The target is a DUF559 domain-containing protein: MAENNRYNKNLKPLAKSLRADSTKSEIRLWCELLNKRKLGYSFLRQRPIGNYIADFMCKELMLVIEVDGYSHRFKTEEDAVRDKALAELGFTVFRFTDSEVMNDLTNVQRTLEIWIAEKMEKKQ

The starting binder is a nanobody, numbered sequentially along its chain: QLQLVESGGGLVQAGGSLRLSCTASGSHTSMGWFRQGPGKEREFVAYILFDRGTKYYADSVKGRFTISRDNAKNTLYLQMNSLKSEDTAVYYCAALDYSGYVRMVWGKGTRVTVSS

In silico complex, binder last:
Amino acid sequence: MAENNRYNKNLKPLAKSLRADSTKSEIRLWCELLNKRKLGYSFLRQRPIGNYIADFMCKELMLVIEVDGYSHRFKTEEDAVRDKALAELGFTVFRFTDSEVMNDLTNVQRTLEIWIAEKMEKKQ
Amino acid sequence: QLQLVESGGGLVQAGGSLRLSCTASGSHTSMGWFRQGPGKEREFVAYILFDRGTKYYADSVKGRFTISRDNAKNTLYLQMNSLKSEDTAVYYCAALDYSGYVRMVWGKGTRVTVSS
Repeated sequence: MAENNRYNKNLKPLAKSLRADSTKSEIRLWCELLNKRKLGYSFLRQRPIGNYIADFMCKELMLVIEVDGYSHRFKTEEDAVRDKALAELGFTVFRFTDSEVMNDLTNVQRTLEIWIAEKMEKKQ
Repeated sequence: QLQLVESGGGLVQAGGSLRLSCTASGSHTSMGWFRQGPGKEREFVAYILFDRGTKYYADSVKGRFTISRDNAKNTLYLQMNSLKSEDTAVYYCAALDYSGYVRMVWGKGTRVTVSS
């Protein structure tokens, strides 16, 4: 059985702490930008898609939004496999860091609005 | 990978004009400008969608700034007229990169200083 490369068991307490911080940023993104159709679309939290659970998903847009914590930089190859699998199902995937959500939410909002505008312009 | 390079920043007197340029290498379908003034968050300035040429402006720059694109040269412009001291900022070119998960990509910025 192949070991998960670069996983250091001494990082487990740190990774647990960072997942808790990621939960705070997920809550902020949900409450401030995504719930109650704030962007004009309905989002769902913790949605199963294939073999994965998406942080946020909008089916009308075929859009997945992931919020990546500190532990995420140890799993970049796993993310590429996940993102490719979601893309094969027709989803567009955005990834934002905890810092972007907590400290730069206006730019997160603008990024999403620009993408939505591009998608809608191509349909017309 | 999408790469963006800004130019054209400098020192200009209030009421003056300046034109910023951004060249892009890589595939992209829209581009725009953001800025970050001293002690402020990075803020939206202007954006253009390539498909229909739709343009968006922040309220603070409407009527003074014009975004445009030269498709043949793959260059984005921001014409800034009637400059004010509050326009002093580092200006960033930005575009969505689709080469993996979608993300905004930024240039390194070009500084604009408007003196009284």

All structures and binding outcomes here come from a structure prediction model, not from measurement.

Q: What happens with tyrosine in place of the binder's Leu49 and arginine in place of Gly53?

A: Computed binding goes down sharply, so the starting design remains the parent, the design on which variants are built. Leu49 rests against target Ala117, Glu118 and Glu121, while Gly53 has no steady contact. The variant cannot be placed reliably, perhaps because tyrosine is too bulky for leucine's spot.

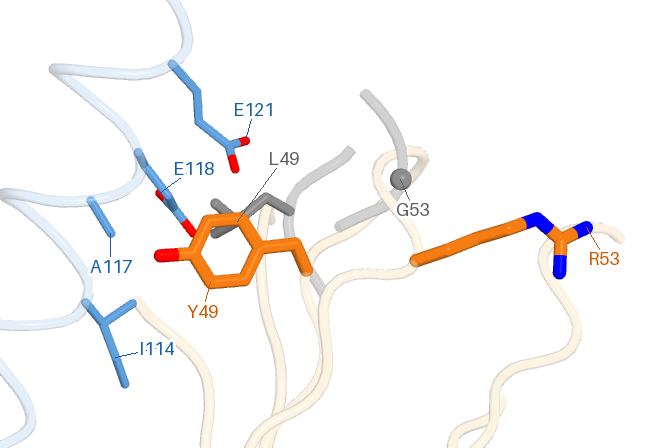
Tyrosine in place of Leu49 and arginine in place of Gly53, with old side chains gray, new ones orange, and target Ile114, Ala117, Glu118 and Glu121 blue. These views use one predicted model apiece and draw its polar contacts as dashes; the discussion ignores those that don't recur across predictions.

Q: How does the binder fare with phenylalanine in place of Tyr47 and arginine in place of Tyr98?

A: The pair is predicted to weaken binding and is dropped. In the parent, Tyr47 lies against target Ile114, while Tyr98 contacts target Trp115 and hydrogen-bonds to Glu118. The variant's position is uncertain, but arginine may be a poor substitute for a ring beside tryptophan.

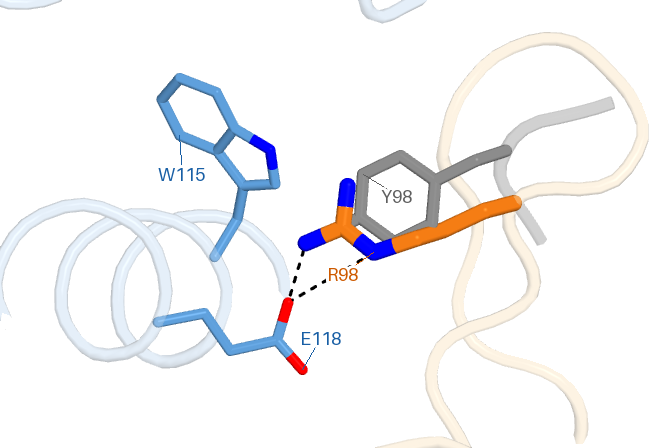
Arginine in place of Tyr98, with target Trp115 and Glu118.

Q: What about tryptophan in place of Arg52 and histidine in place of Leu96?

A: Computed binding falls steeply, and the parent stays. Its Arg52 lies along target Glu121 and Gln124, hydrogen-bonding to the latter's backbone, and its Leu96 meets target Ile114 and Trp115. No dependable arrangement emerges for the variant. Polar histidine may suit that greasy patch poorly, though either swap could be responsible.

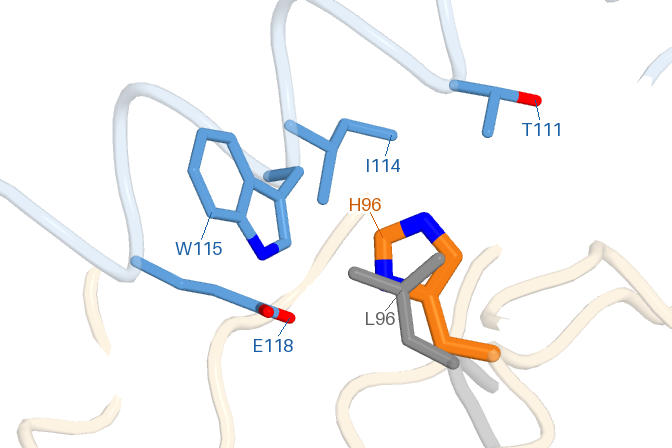
Histidine in place of Leu96, with target Thr111, Ile114, Trp115 and Glu118.

Q: What follows from arginine in place of Ser30 and isoleucine in place of Leu96?

A: These swaps are predicted to weaken binding greatly, and neither is kept. The parent's small Ser30 hydrogen-bonds to target Glu118. Arginine offers a complementary charge but may be too long, while isoleucine branches nearer the backbone than leucine and may fit target Ile114 and Trp115 less well. The modelled complex is too uncertain to decide.

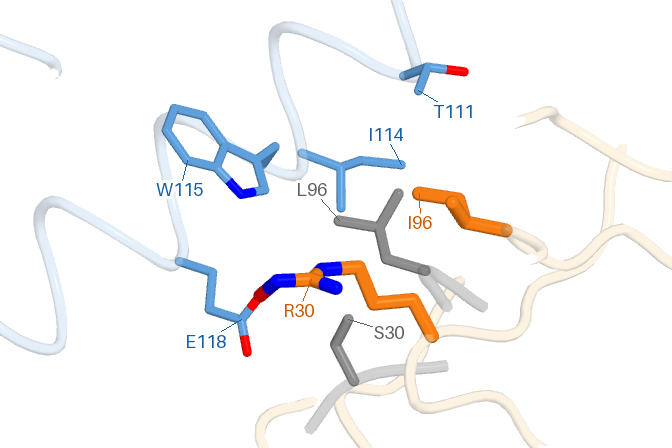
Isoleucine in place of Leu96 and arginine in place of Ser30, with target Ile114, Trp115 and Glu118.

Q: What do glycine in place of Ser99 and proline in place of Gly100 do?

A: Computed binding goes up, and this variant becomes the parent. Neither old residue touches the target consistently, nor does Gly99, and Pro100 only grazes target Asp83 and Val93. The contacts do not explain the gain, although proline restricts the backbone and might steady the loop.

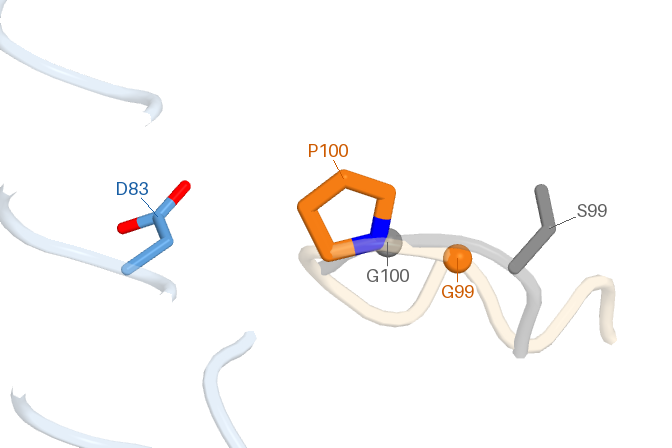
Proline in place of Gly100 and glycine in place of Ser99, with target Asp83.

Q: What comes of asparagine in place of Thr29 and leucine in place of Phe50?

A: The pair is predicted to strengthen binding and is carried forward. Thr29 hydrogen-bonds to target Glu118, whereas Asn29 merely brushes Glu118 and Lys122. Position 50 has no lasting contact either way. Elsewhere, binder Tyr98 gains a hydrogen bond to target Trp115, so the benefit may be indirect.

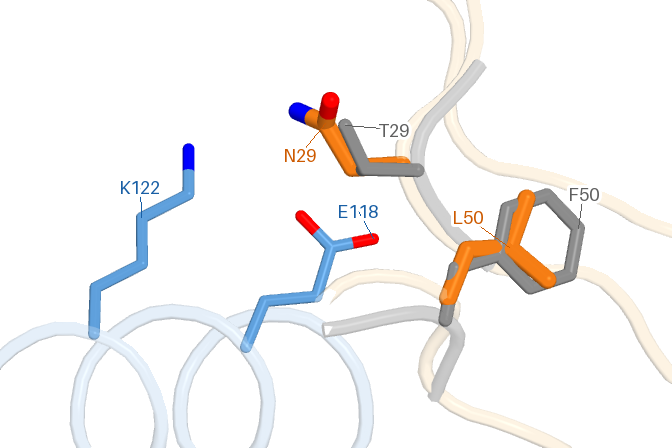
Asparagine in place of Thr29 and leucine in place of Phe50, with target Glu118 and Lys122.

Q: How does this parent respond to asparagine in place of Ser30 and leucine in place of Arg52?

A: Computed binding drops a long way, and the variant, which has no clear placement, is set aside. Asparagine may not reproduce serine's close hydrogen bond to target Glu118, and leucine's side chain cannot replace arginine's bond to the backbone of target Gln124.

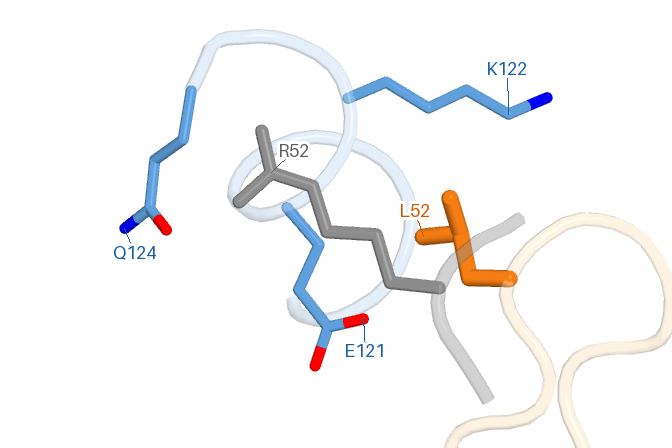
Leucine in place of Arg52, with target Glu121, Lys122 and Gln124.

Q: What if the binder has valine in place of Gly53 and glutamine in place of Leu96?

A: This is predicted to weaken binding severely, leaving the parent unchanged. Gly53 only skims target Glu121, but valine could restrict the backbone there. Glutamine puts a polar amide where leucine meets target Ile114 and Trp115. Without a trustworthy complex for the variant, both explanations remain guesses.

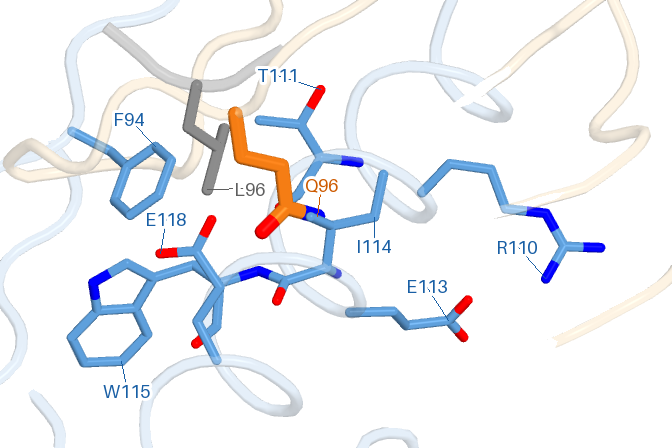
Glutamine in place of Leu96, laid onto the parent's pose, with target residues including Thr111, Ile114 and Trp115.

Q: What is the effect of tyrosine in place of Asp51 and arginine in place of Tyr98?

A: Computed binding goes down sharply, and both swaps are discarded. Tyr51 removes a negative charge near target Glu121, contacts Glu118, Glu121 and Lys122, and makes a backbone hydrogen bond to Glu121. Arg98 forms a salt bridge with target Glu118. However, Tyr98's packing and hydrogen bond with target Trp115 disappear, as does binder Ser30's packing against Glu118. Those losses may outweigh the more favorable charges.

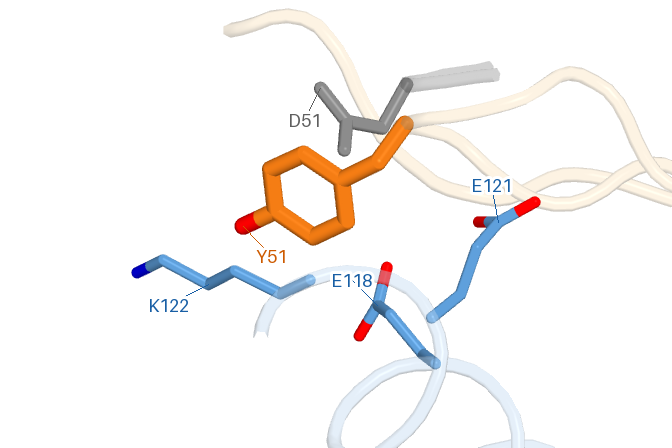
Tyrosine in place of Asp51, with target Glu118, Glu121 and Lys122.

Q: And asparagine in place of Asp51, together with leucine in place of Met104?

A: The combination is predicted to strengthen binding and becomes the parent. Neutral Asn51 only lightly touches target Glu121 and Lys122, presumably easing aspartate's repulsion from Glu121. Where Met104 contacts target Thr111, Leu104 also reaches Arg110 and Ile114 and makes a backbone hydrogen bond to Thr111, suggesting a better fit to this helix.

Elsewhere, binder Arg42 gains a backbone hydrogen bond to target Arg110, binder Leu96 reaches Thr111, and binder Tyr101 hydrogen-bonds to target Asp83. Some contacts go, including the bond from binder Tyr98 to target Trp115. Neither swap can be credited alone.

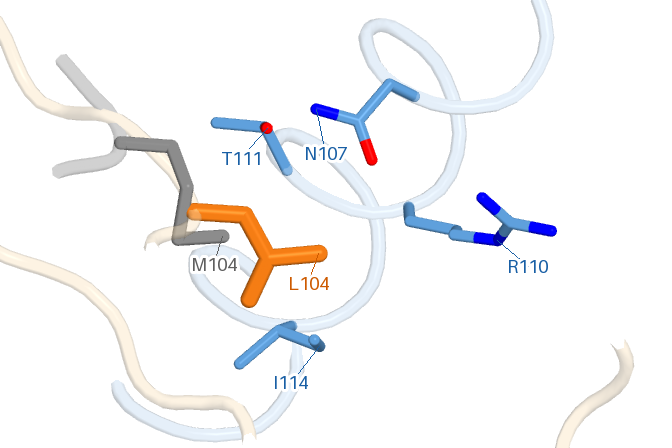
Leucine in place of Met104, with target Asn107, Arg110, Thr111 and Ile114.

Q: What happens with asparagine in place of Arg52 and lysine in place of Gly53?

A: Computed binding falls far below that of the parent, which is retained. There, Arg52 and Gly53 both hydrogen-bond to target Glu121, but neither replacement keeps a steady contact. The binder shifts, and although its Asn51 gains a hydrogen bond to Glu121, its Thr54 loses a backbone bond to it. Loop shape seems to matter more here than simply offering a positive charge.

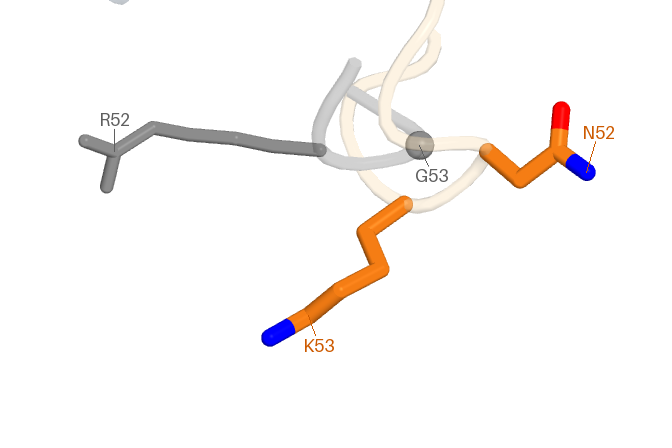
Asparagine in place of Arg52 and lysine in place of Gly53, with the parent laid onto the new pose and no target residue near enough to draw.

Q: How does the binder do with serine in place of Leu96 and lysine in place of Leu104?

A: The swaps are predicted to weaken binding greatly and are not adopted. Between them, the parent's leucines cover target Arg110, Thr111, Ile114 and Trp115. The variant finds no convincing position. Serine probably covers too little of this surface, and lysine could be repelled by Arg110.

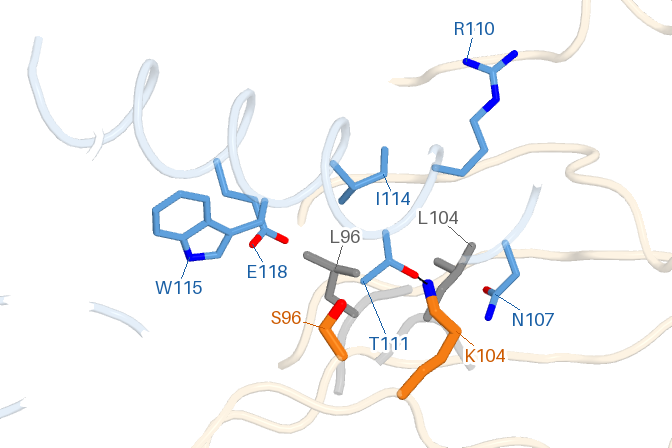
Lysine in place of Leu104 and serine in place of Leu96, with target Arg110, Thr111, Ile114 and Trp115.

Q: What about lysine in place of Gly53 and phenylalanine in place of Leu96?

A: Computed binding drops steeply, so the parent stands. The variant's contacts cannot be read with confidence. Phenylalanine is hydrophobic, but its ring may crowd target Thr111, Ile114 and Trp115, while lysine may disturb the backbone bond from binder Gly53 to target Glu121.

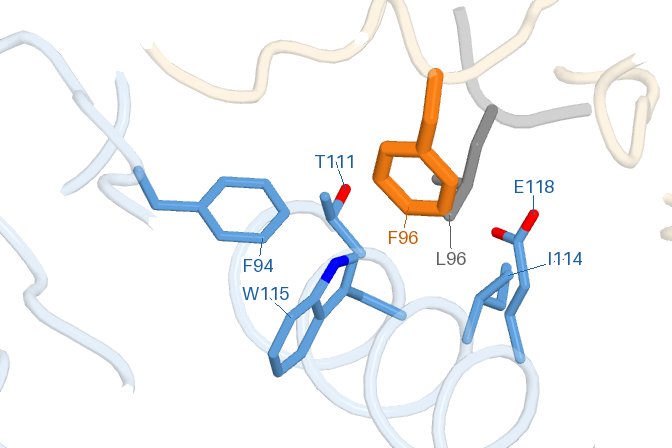
Phenylalanine in place of Leu96, with target Phe94, Thr111, Ile114 and Trp115.

Q: What results from glycine in place of Arg52 and alanine in place of Thr54?

A: This variant is predicted to weaken binding by a wide margin and is dropped. In the parent, both residues hold target Glu121 through backbone and side-chain hydrogen bonds. The swaps remove those polar side chains and may loosen the loop, though how the variant sits is unresolved.

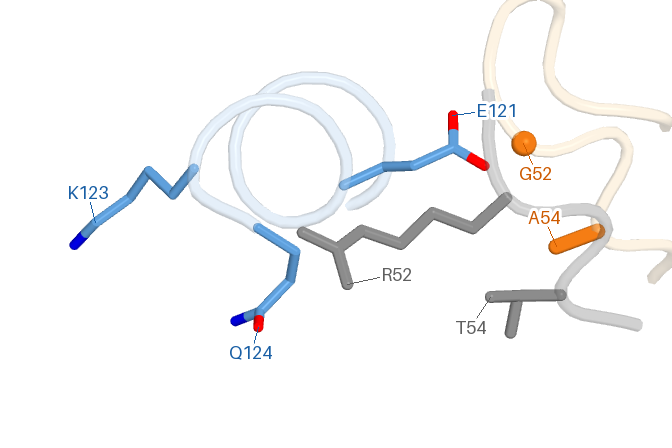
Glycine in place of Arg52 and alanine in place of Thr54, with target Glu121, Lys123 and Gln124.

Q: What do tyrosine in place of Asn51 and arginine in place of Tyr56 bring?

A: Computed binding goes down, and the parent is kept. Tyr51 presses against target Glu118, Glu121 and Lys122 and adds a backbone bond to Glu121, where Asn51 hardly touches. Arg56 loses tyrosine's faint contact with target Ala117. Among other changes, binder Ser30 no longer packs against Glu118, and binder Tyr101 loses its bond to target Asp83. The new ring may gain contact at the expense of fit elsewhere.

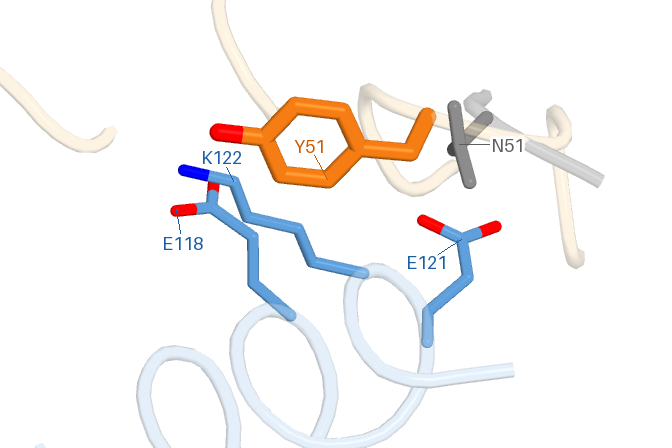
Tyrosine in place of Asn51, with target Glu118, Glu121 and Lys122.

Q: What if arginine is put in place of Ser30 and valine in place of Arg103?

A: The pair is predicted to weaken binding drastically and is left behind. The parent's Arg103 hydrogen-bonds to the backbone of target Arg95, lies against Phe96 and forms a salt bridge with Glu100. Valine lacks that reach and charge, and Ser30's bond to target Glu118 is also at stake. No reliable complex shows which matters more.

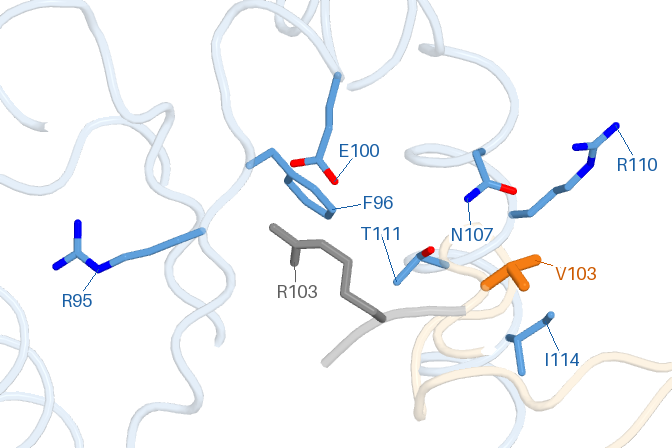
Valine in place of Arg103, laid onto the parent's pose, with target residues including Arg95, Phe96 and Glu100.

Q: How do lysine in place of Gly53 and tryptophan in place of Tyr101 turn out?

A: Computed binding falls sharply, and neither swap is retained. Tyr101 both touches and hydrogen-bonds to target Asp83 and Arg95, and tryptophan is larger and lacks its hydroxyl. The variant's placement is doubtful, however, and Lys53, seen in other much poorer variants, could account for the loss.

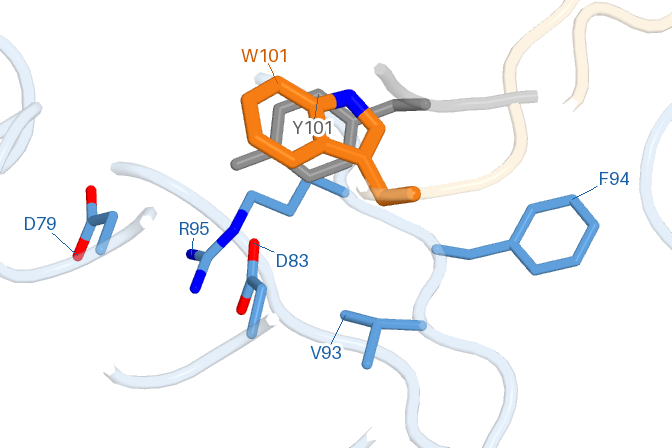
Tryptophan in place of Tyr101, with target Asp79, Asp83, Val93, Phe94 and Arg95.

Q: Which design comes out best overall?

A: It is the parent carrying Asn29, Leu50, Asn51, Gly99, Pro100 and Leu104, with a confidently modelled interface and computed binding far above the start.

Its sequence is: QLQLVESGGGLVQAGGSLRLSCTASGSHNSMGWFRQGPGKEREFVAYILLNRGTKYYADSVKGRFTISRDNAKNTLYLQMNSLKSEDTAVYYCAALDYGPYVRLVWGKGTRVTVSS

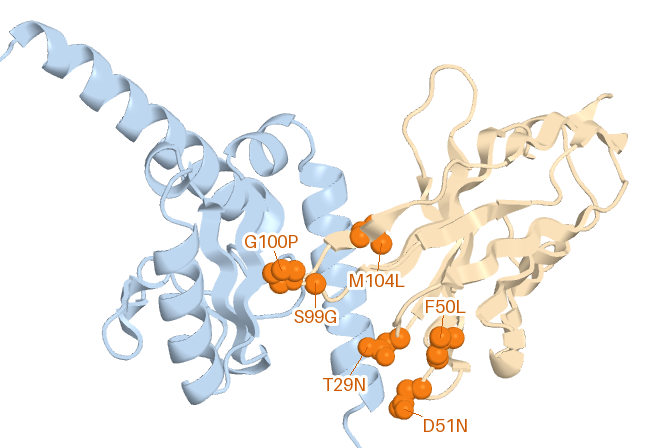
The whole final complex, with the target pale blue, the binder pale orange and side chains that differ from the start as orange spheres.

Q: What does this target want from a binder?

A: The predictions favor hydrophobic cover for the target helix bearing Arg110, Thr111, Ile114, Trp115 and Ala117, supplied by binder leucines at 49, 96 and 104 and aromatic Phe34, Tyr47, Tyr98 and Trp106. They favor hydrogen bonds to the helix's glutamates, from binder Ser30 and Tyr98 to Glu118 and from binder Arg52, Gly53 and Thr54 to Glu121, with a small neutral residue at binder position 51. Beside the helix, binder Tyr101 engages target Asp83 and Arg95, binder Val102 meets target Phe94, and binder Arg103 pairs with target Glu100, perhaps helped by the preceding Gly99 and Pro100.

Because swaps always come in pairs, warnings about single positions are inferences. Still, the predictions argue against changing the binder's Leu96 in shape or polarity, replacing Arg52, giving Gly53 a side chain, enlarging Ser30 or putting tyrosine at 51. They also give no support to adding arginine or lysine merely because the target's glutamates are nearby.